Mutating a minibinder against an L,D-transpeptidase

Target, an L,D-transpeptidase from Actinomycetes, possibly a single domain: MSPCPRTAAACVDLDGNRTWLQSGGRLSYGPVRMSHGKAGWETPRGTFQVTRKVRHEVSRLFNNAPMPYSVYFVGGIAFHEGDPTSASHGCIRLDQPAAATYFDRLHVGDTVVVF

Starting binder, 85 residues: DNSLEEYVEIFREYGESEDAEEVFEELKKHGLEDLLKRFVEALGNPEEMQKILKEMKRRLIERDPKNKEKYKDLIKKLMFNFAGP

Here is the predicted structure of the unmutated complex.
Amino acid sequence: MSPCPRTAAACVDLDGNRTWLQSGGRLSYGPVRMSHGKAGWETPRGTFQVTRKVRHEVSRLFNNAPMPYSVYFVGGIAFHEGDPTSASHGCIRLDQPAAATYFDRLHVGDTVVVF
Amino acid sequence: DNSLEEYVEIFREYGESEDAEEVFEELKKHGLEDLLKRFVEALGNPEEMQKILKEMKRRLIERDPKNKEKYKDLIKKLMFNFAGP
């Protein structure tokens, strides 16, 4: 059994610091490097769905920190453009090309699996 | 000085208002509203926010140990609502 089922549109491998997009279980983009939540702010493992998208997002909670190309999938946790080599407070950081691609291809309701 | 109503508004801003409302109701039920005020005052300080969330969990379990797993789940959900970049 695959940790990322064929029904997932996005797969996130936390231990591998990688994520990819797929359609019908077949790779359509990536894998790309990403970072995730640091100790105490762990990105949750599980099966989620995209809940909302905001192209020009800022985090009011984190002093208006920019979150370009935000694709939310659980609470305040989103894929967004950032430095994929440093840990976040829970969000999945992608470089600009990957963040823009995720924003363009993921839709509200798409399944996101984090393992 | 924030009112209790302001705390509800703050939790609603972060998207999962039902989870935030449920946590608030549990804190209120057990006389722990002071922890919610402290949490709101700690916004922007991730380390302090985390300490207060752990304290909420500890105090809820202490006051109502038969619902320990419920409180663990509620605080975990609240942490996701206040996650960030």

The target site combines loops bearing Gly40 to Pro44, Ser59 to Met67 and His89 to Cys91 with the strand residues Val74 and Ile77. The binder meets it mainly through residues 43 to 50 and its C-terminal end. All structures and outcomes here come from computational prediction, not from an assay. Each variant is compared with the parent sequence, meaning the best design so far, and every mutation is in the binder.

1. If Glu13→Leu/Ala83→Ile were made, would predicted binding suffer? Yes, it would. In the parent sequence, Glu13 grazes target Arg60 and Ala83 rests against target Ile77. The variant cannot be placed reliably on the target. Branched isoleucine may crowd the space that alanine fits, but either mutation could be responsible.

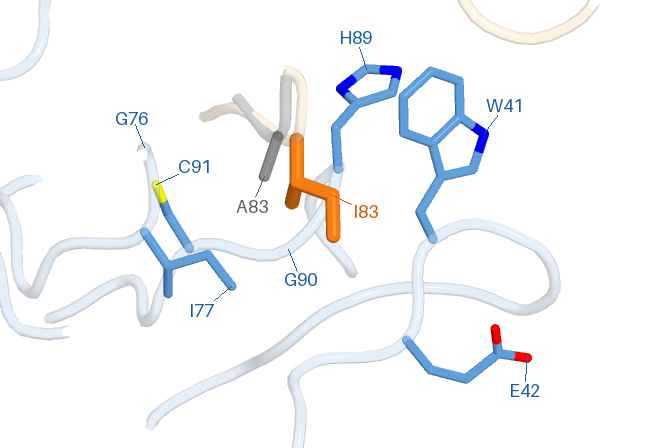
Ala83→Ile, with the old side chain gray, the new one orange, and target residues, including Ile77 and His89, blue. Throughout, dashed lines are the polar contacts of just the one model drawn; a bond that most other predictions lack is treated as absent in the text.

2. Is Leu43→Phe/Gln50→Leu expected to bind better or worse than the parent sequence? Better, and both mutations are kept. Loop residue 43 still lies against target Leu61, while Leu50, in helix 4, retains glutamine's contact with target Gly40 and adds Trp41. A nonpolar side chain plausibly suits that indole ring, although neither mutation is tested alone.

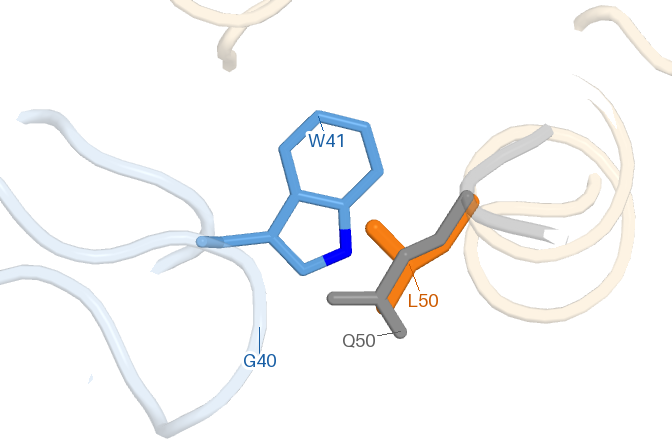
Gln50→Leu beside target Gly40 and Trp41.

3. Would Gly44→Gln/Ala83→Ser likely compromise the binder's hold? Yes, the predicted hold weakens. Gly44 uses its backbone to hydrogen-bond with target Leu61 and Asn63; glutamine loses both bonds, and nearby helix 4 sheds contacts with target Gly40, Trp41 and His89. Ser83 still meets target Ile77, so a disturbed loop at 44 seems the likelier cause.

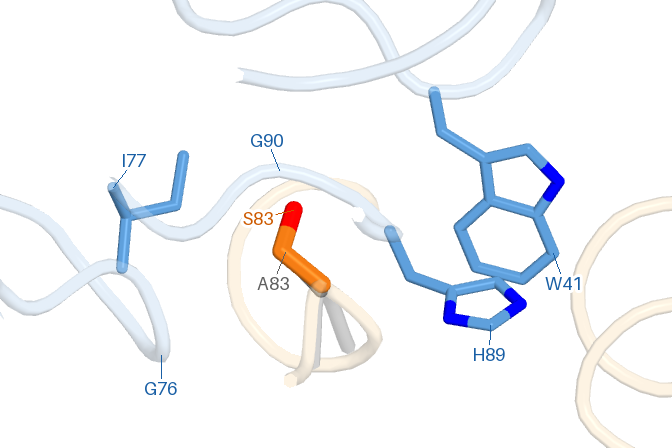
Ala83→Ser near target Ile77 and His89.

4. What is the predicted binding consequence of Pro85→Gln? A large decline. The terminal proline nestles against target Ser59, Phe62 and Met67. Glutamine trades Ser59 for Ala65, and one backbone hydrogen bond moves from target His89 to Arg93. The compact, rigid ring probably seats the tail better than a flexible polar chain.

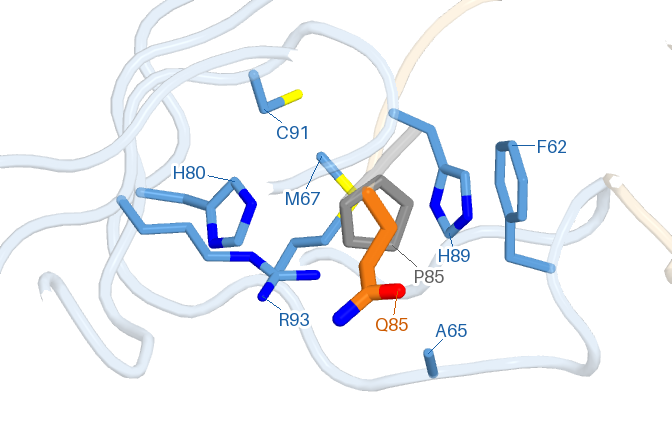
Pro85→Gln among target Phe62, Met67, His89 and Arg93.

5. Does Phe80→Gln/Pro85→Tyr lose predicted affinity? Yes, it does. Phe80, in helix 5, covers target Pro44, Val74 and Ile77, a nonpolar patch of which glutamine reaches only Pro44. Tyr85 keeps the backbone bonds to target His89 but leaves Ser59 for Ala65. Both changes may contribute.

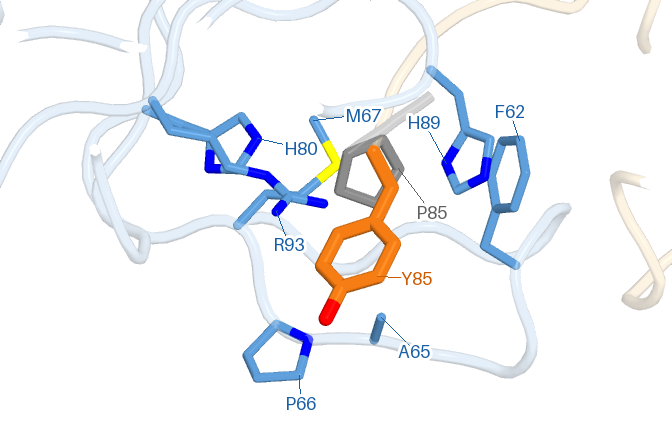
Pro85→Tyr among target Phe62, Ala65 and Met67.

6. Would modelled binding suffer with Phe80→Met? No, it holds about steady, and the parent sequence stays. Methionine loses target Val74 but keeps Pro44, Ile77 and the backbone bond to Gly76, while binder Pro85 gains a hydrogen bond to target Arg93. An aromatic ring appears dispensable here.

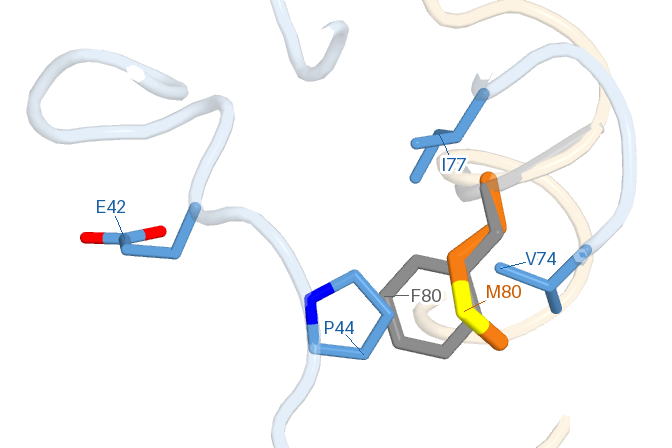
Phe80→Met near target Pro44, Val74 and Ile77.

7. Should Glu16→Lys/Met79→Arg bind better or worse, by prediction? Better, and both mutations carry forward. Met79, in helix 5, leans on target Trp41. Arginine preserves that contact, hydrogen-bonds to the backbones of target Gly40 and Glu42, and forms a salt bridge with Glu42. Its long stem and charged tip probably explain the gain, since neither residue at 16 makes a steady contact.

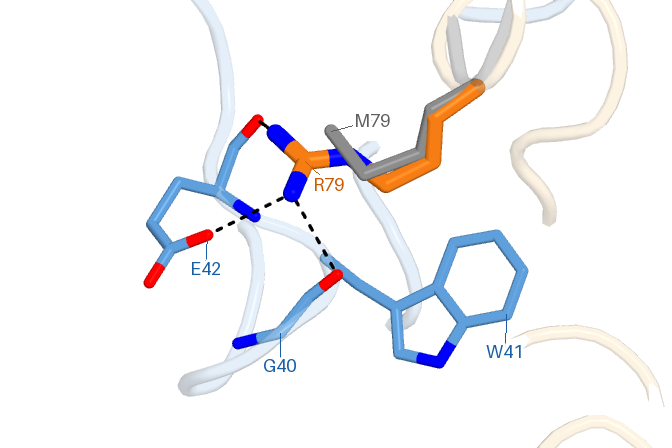
Met79→Arg beside target Gly40, Trp41 and Glu42.

8. Is Arg79→Met/Gly84→Thr expected to compromise the hold? Yes, severely, and no dependable bound arrangement emerges. The reversion removes the charge that pairs with target Glu42. Threonine adds a branched side chain where Gly84 bonds backbone to backbone with target His89 and Cys91, possibly blocking that close approach.

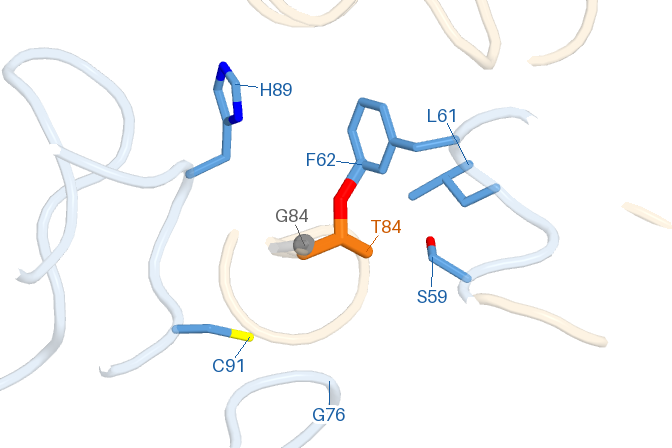
Gly84→Thr near target His89 and Cys91.

9. In brief, what does Glu13→Asp/Phe80→Leu/Gly84→Pro/Pro85→Tyr do to computed binding? It lowers it sharply. Asp13 keeps a salt bridge to target Arg60, and Leu80 preserves the parent's contacts. Pro84, which has no amide hydrogen to donate, loses glycine's bonds to target His89 and Cys91, and Tyr85 loses target Ser59. The two tail mutations are therefore the main suspects.

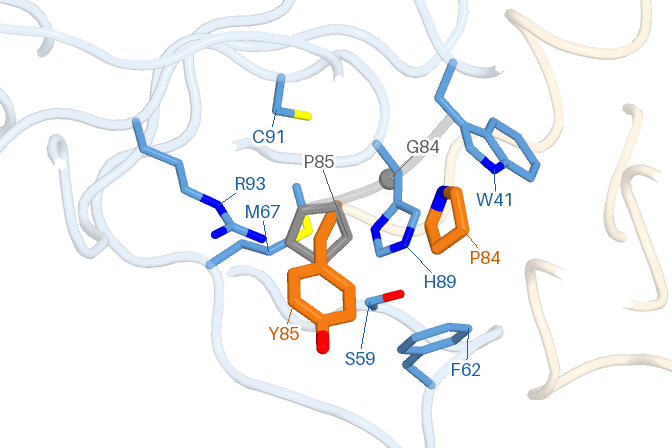
Gly84→Pro/Pro85→Tyr among target Ser59, Phe62, His89 and Cys91.

10. Does Asn81→Glu lose affinity in the prediction? No, it gains affinity and becomes the parent sequence. Either residue at this helix 5 position only brushes target Gly75 and Gly76, so direct contacts do not explain the result. Binder Gly84 picks up a backbone bond to target Gly90, which may reflect a better seated tail.

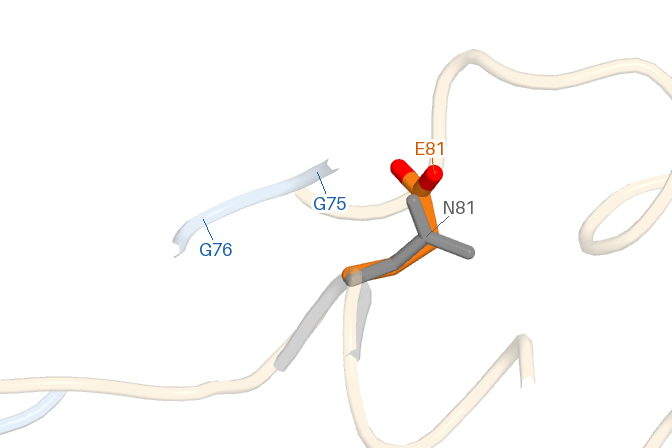
Asn81→Glu beside target Gly75 and Gly76.

11. If Tyr14→Leu/Gly44→Pro/Phe82→Tyr/Gly84→Phe were made, would predicted binding suffer? Yes, greatly. In the parent sequence, Tyr14 and Phe82 both touch target Leu61, and both glycines make backbone hydrogen bonds to the target. The variant has no trustworthy placement. Replacing the glycines is a plausible cause, but the mutations cannot be separated.

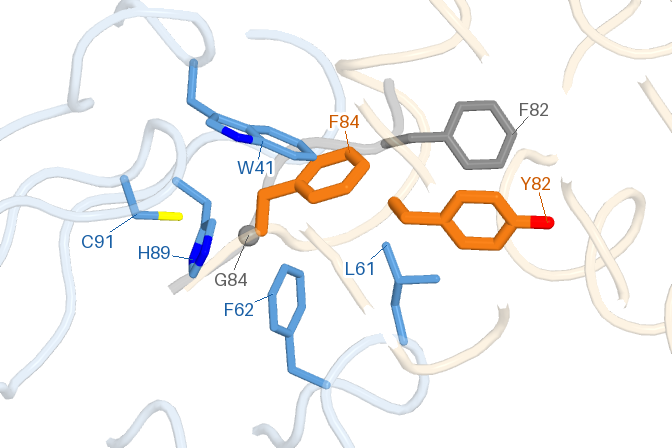
Phe82→Tyr/Gly84→Phe near target Leu61, Phe62 and His89.

12. Is Leu53→Arg predicted to bind better or worse than the parent sequence? Worse. Leu53, in helix 4, has no steady target contact, whereas arginine hydrogen-bonds to the backbone of target Gly40. However, binder Arg79 loses its own grip on Gly40, and binder Gly84 its bond to target Gly90. The two arginines may compete for one partner.

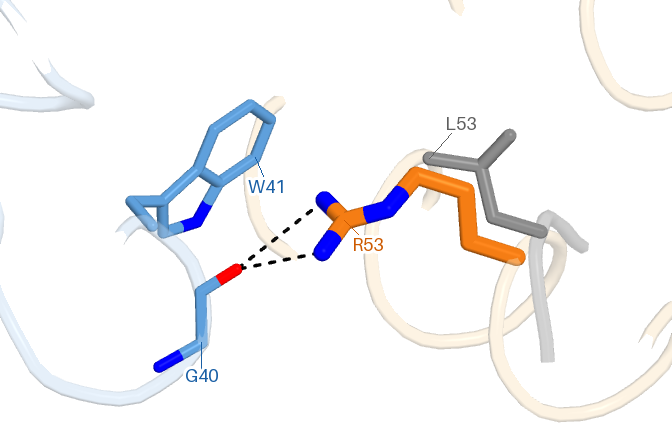
Leu53→Arg beside target Gly40 and Trp41.

13. Would Phe43→Met/Lys70→Ala/Phe80→Arg/Glu81→Ala compromise the modelled hold? Yes, by a wide margin. Arg80 brings charge to a nonpolar patch and loses target Ile77, while binder Arg79 loses its bond to the target's Glu42 backbone. Met43 still touches target Leu61, and position 70 makes no steady contact. Giving up the favorable Glu81 may add to the cost.

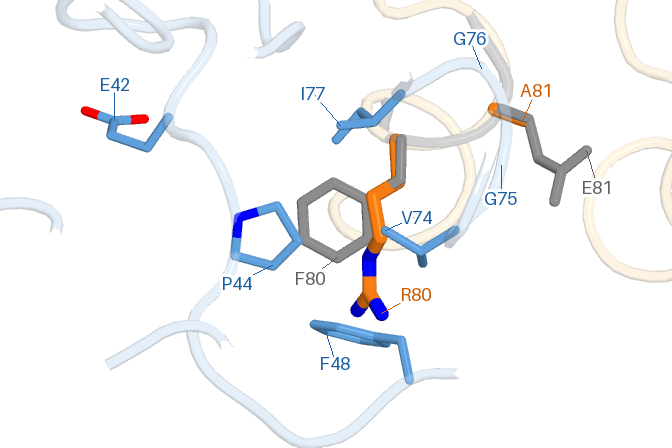
Phe80→Arg/Glu81→Ala near target Pro44, Val74, Gly75 and Ile77.

14. What is the predicted binding consequence of Ser17→Gly/Phe80→Met? Decline. Methionine here keeps target Pro44 but loses Val74 and Ile77. Loop position 17 has no steady contact either way. Because Phe80→Met alone is neutral in an earlier parent, the glycine or the changed background may be responsible.

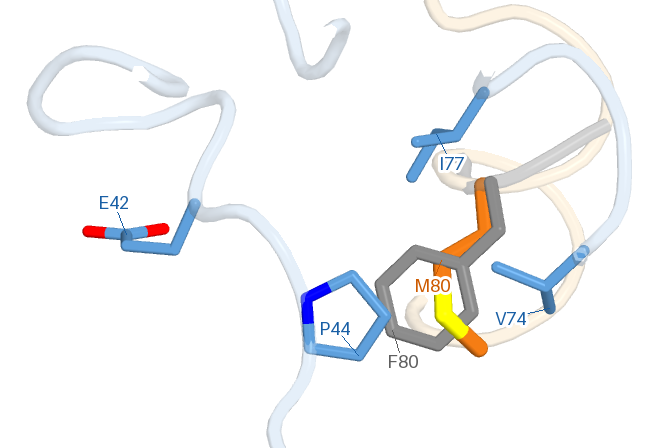
Phe80→Met with target Pro44, Val74 and Ile77.

15. Does Met49→Val/Leu50→Phe lose computed affinity? Yes, a great deal. Met49 spans target Trp41 and Leu61, and the shorter valine reaches neither. Phe50 keeps leucine's partners, but binder Pro46 and Arg79 both come away from Trp41. Lost reach at 49, extra bulk at 50, or both may unsettle the packing around that ring.

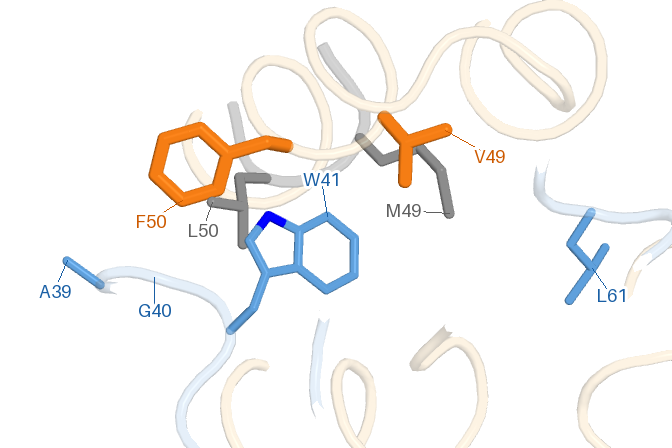
Met49→Val/Leu50→Phe near target Gly40, Trp41 and Leu61.

16. Would predicted binding suffer with Gly44→Ser/Pro46→Asn? Yes, heavily. Ser44 bonds to target Leu61 but loses Asn63. Asn46 retains proline's contacts with target Trp41, Phe62 and His89 and adds a hydrogen bond to His89, while binder Arg79 loses some contact with target Gly40 and Glu42. New polar bonds apparently cannot replace the backbone shape that glycine and proline provide.

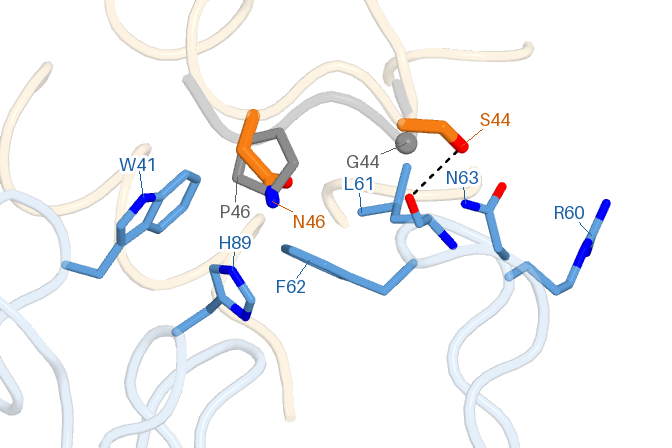
Gly44→Ser/Pro46→Asn among target Trp41, Leu61, Asn63 and His89.

17. Is Val23→Ile/Leu53→Arg/Glu62→Lys/Phe80→Met expected to bind better or worse? Better, and all four mutations are kept. Met80 now covers target Pro44, Val74 and Ile77, and Arg53 again takes target Gly40 from binder Arg79. Positions 23 and 62 have no steady target contact, yet binder Lys16 gains a salt bridge to target Glu57 and touches Gly75, despite nearing the like-charged Arg52. Since Arg53 alone hurts and Met80 alone is neutral, the benefit may be indirect or depend on the combination.

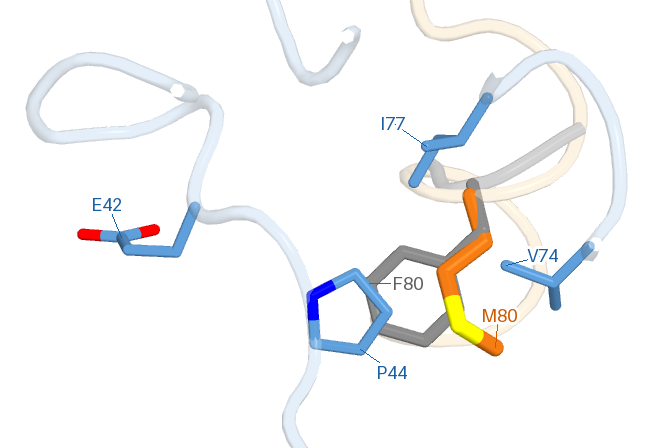
Phe80→Met beside target Glu42, Pro44, Val74 and Ile77.

18. Would Gly44→Tyr/Pro46→Leu likely compromise the hold? Yes, the predicted loss is large, and the binder's position becomes uncertain. Tyrosine may distort the loop that bonds to target Leu61 and Asn63, while leucine may fit less neatly than proline among target Trp41, Phe62 and His89.

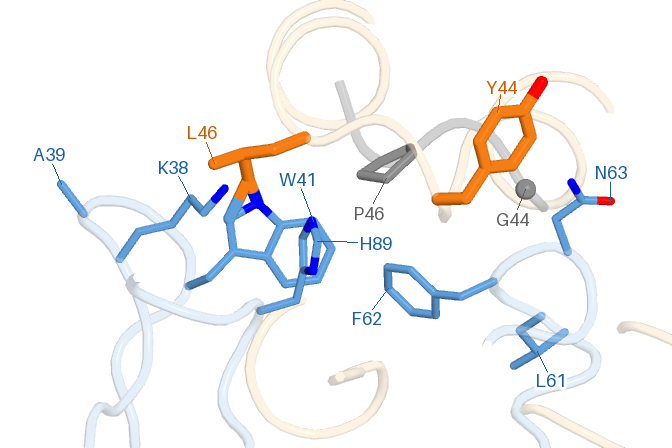
Gly44→Tyr/Pro46→Leu among target Trp41, Leu61, Phe62 and Asn63.

The best design is variant 17, predicted to bind far better than the start. It carries Glu16→Lys/Val23→Ile/Leu43→Phe/Gln50→Leu/Leu53→Arg/Glu62→Lys/Met79→Arg/Phe80→Met/Asn81→Glu.

Final sequence: DNSLEEYVEIFREYGKSEDAEEIFEELKKHGLEDLLKRFVEAFGNPEEMLKIRKEMKRRLIKRDPKNKEKYKDLIKKLRMEFAGP

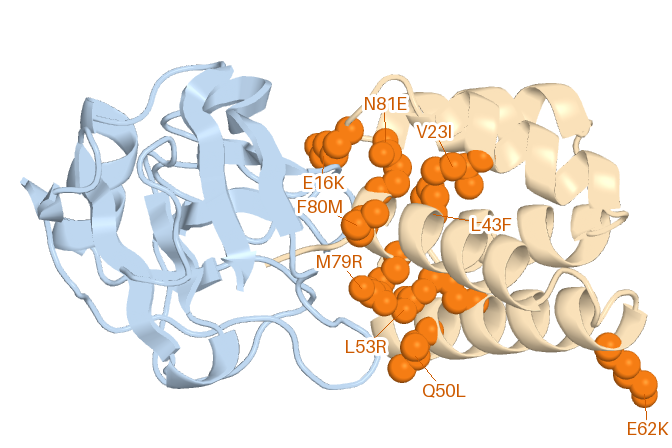
The final complex, with the target pale blue, the binder pale orange and side chains that differ from the start as orange spheres.

The predictions favor a binder that preserves its backbone hydrogen bonds: Gly44 to target Leu61 and Asn63, and Gly84 and Pro85 to the target's His89 to Cys91 loop. Around these, they favor nonpolar side chains, with Phe43, Pro46, Met49 and Leu50 together covering target Trp41 and Leu61, small Ala83 against target Ile77, and phenylalanine or, in some backgrounds, methionine at 80. Charge suits particular places: Arg79 opposite target Glu42, Glu81 at the rim, and possibly Lys16 near target Glu57.

The predictions argue against replacing Gly44, Pro46, Gly84 or Pro85, putting a polar or charged residue at 80, or shortening 49 while enlarging 50, though most of that evidence comes from combined mutations. They also caution against adding a hydrogen bond at the expense of existing ones.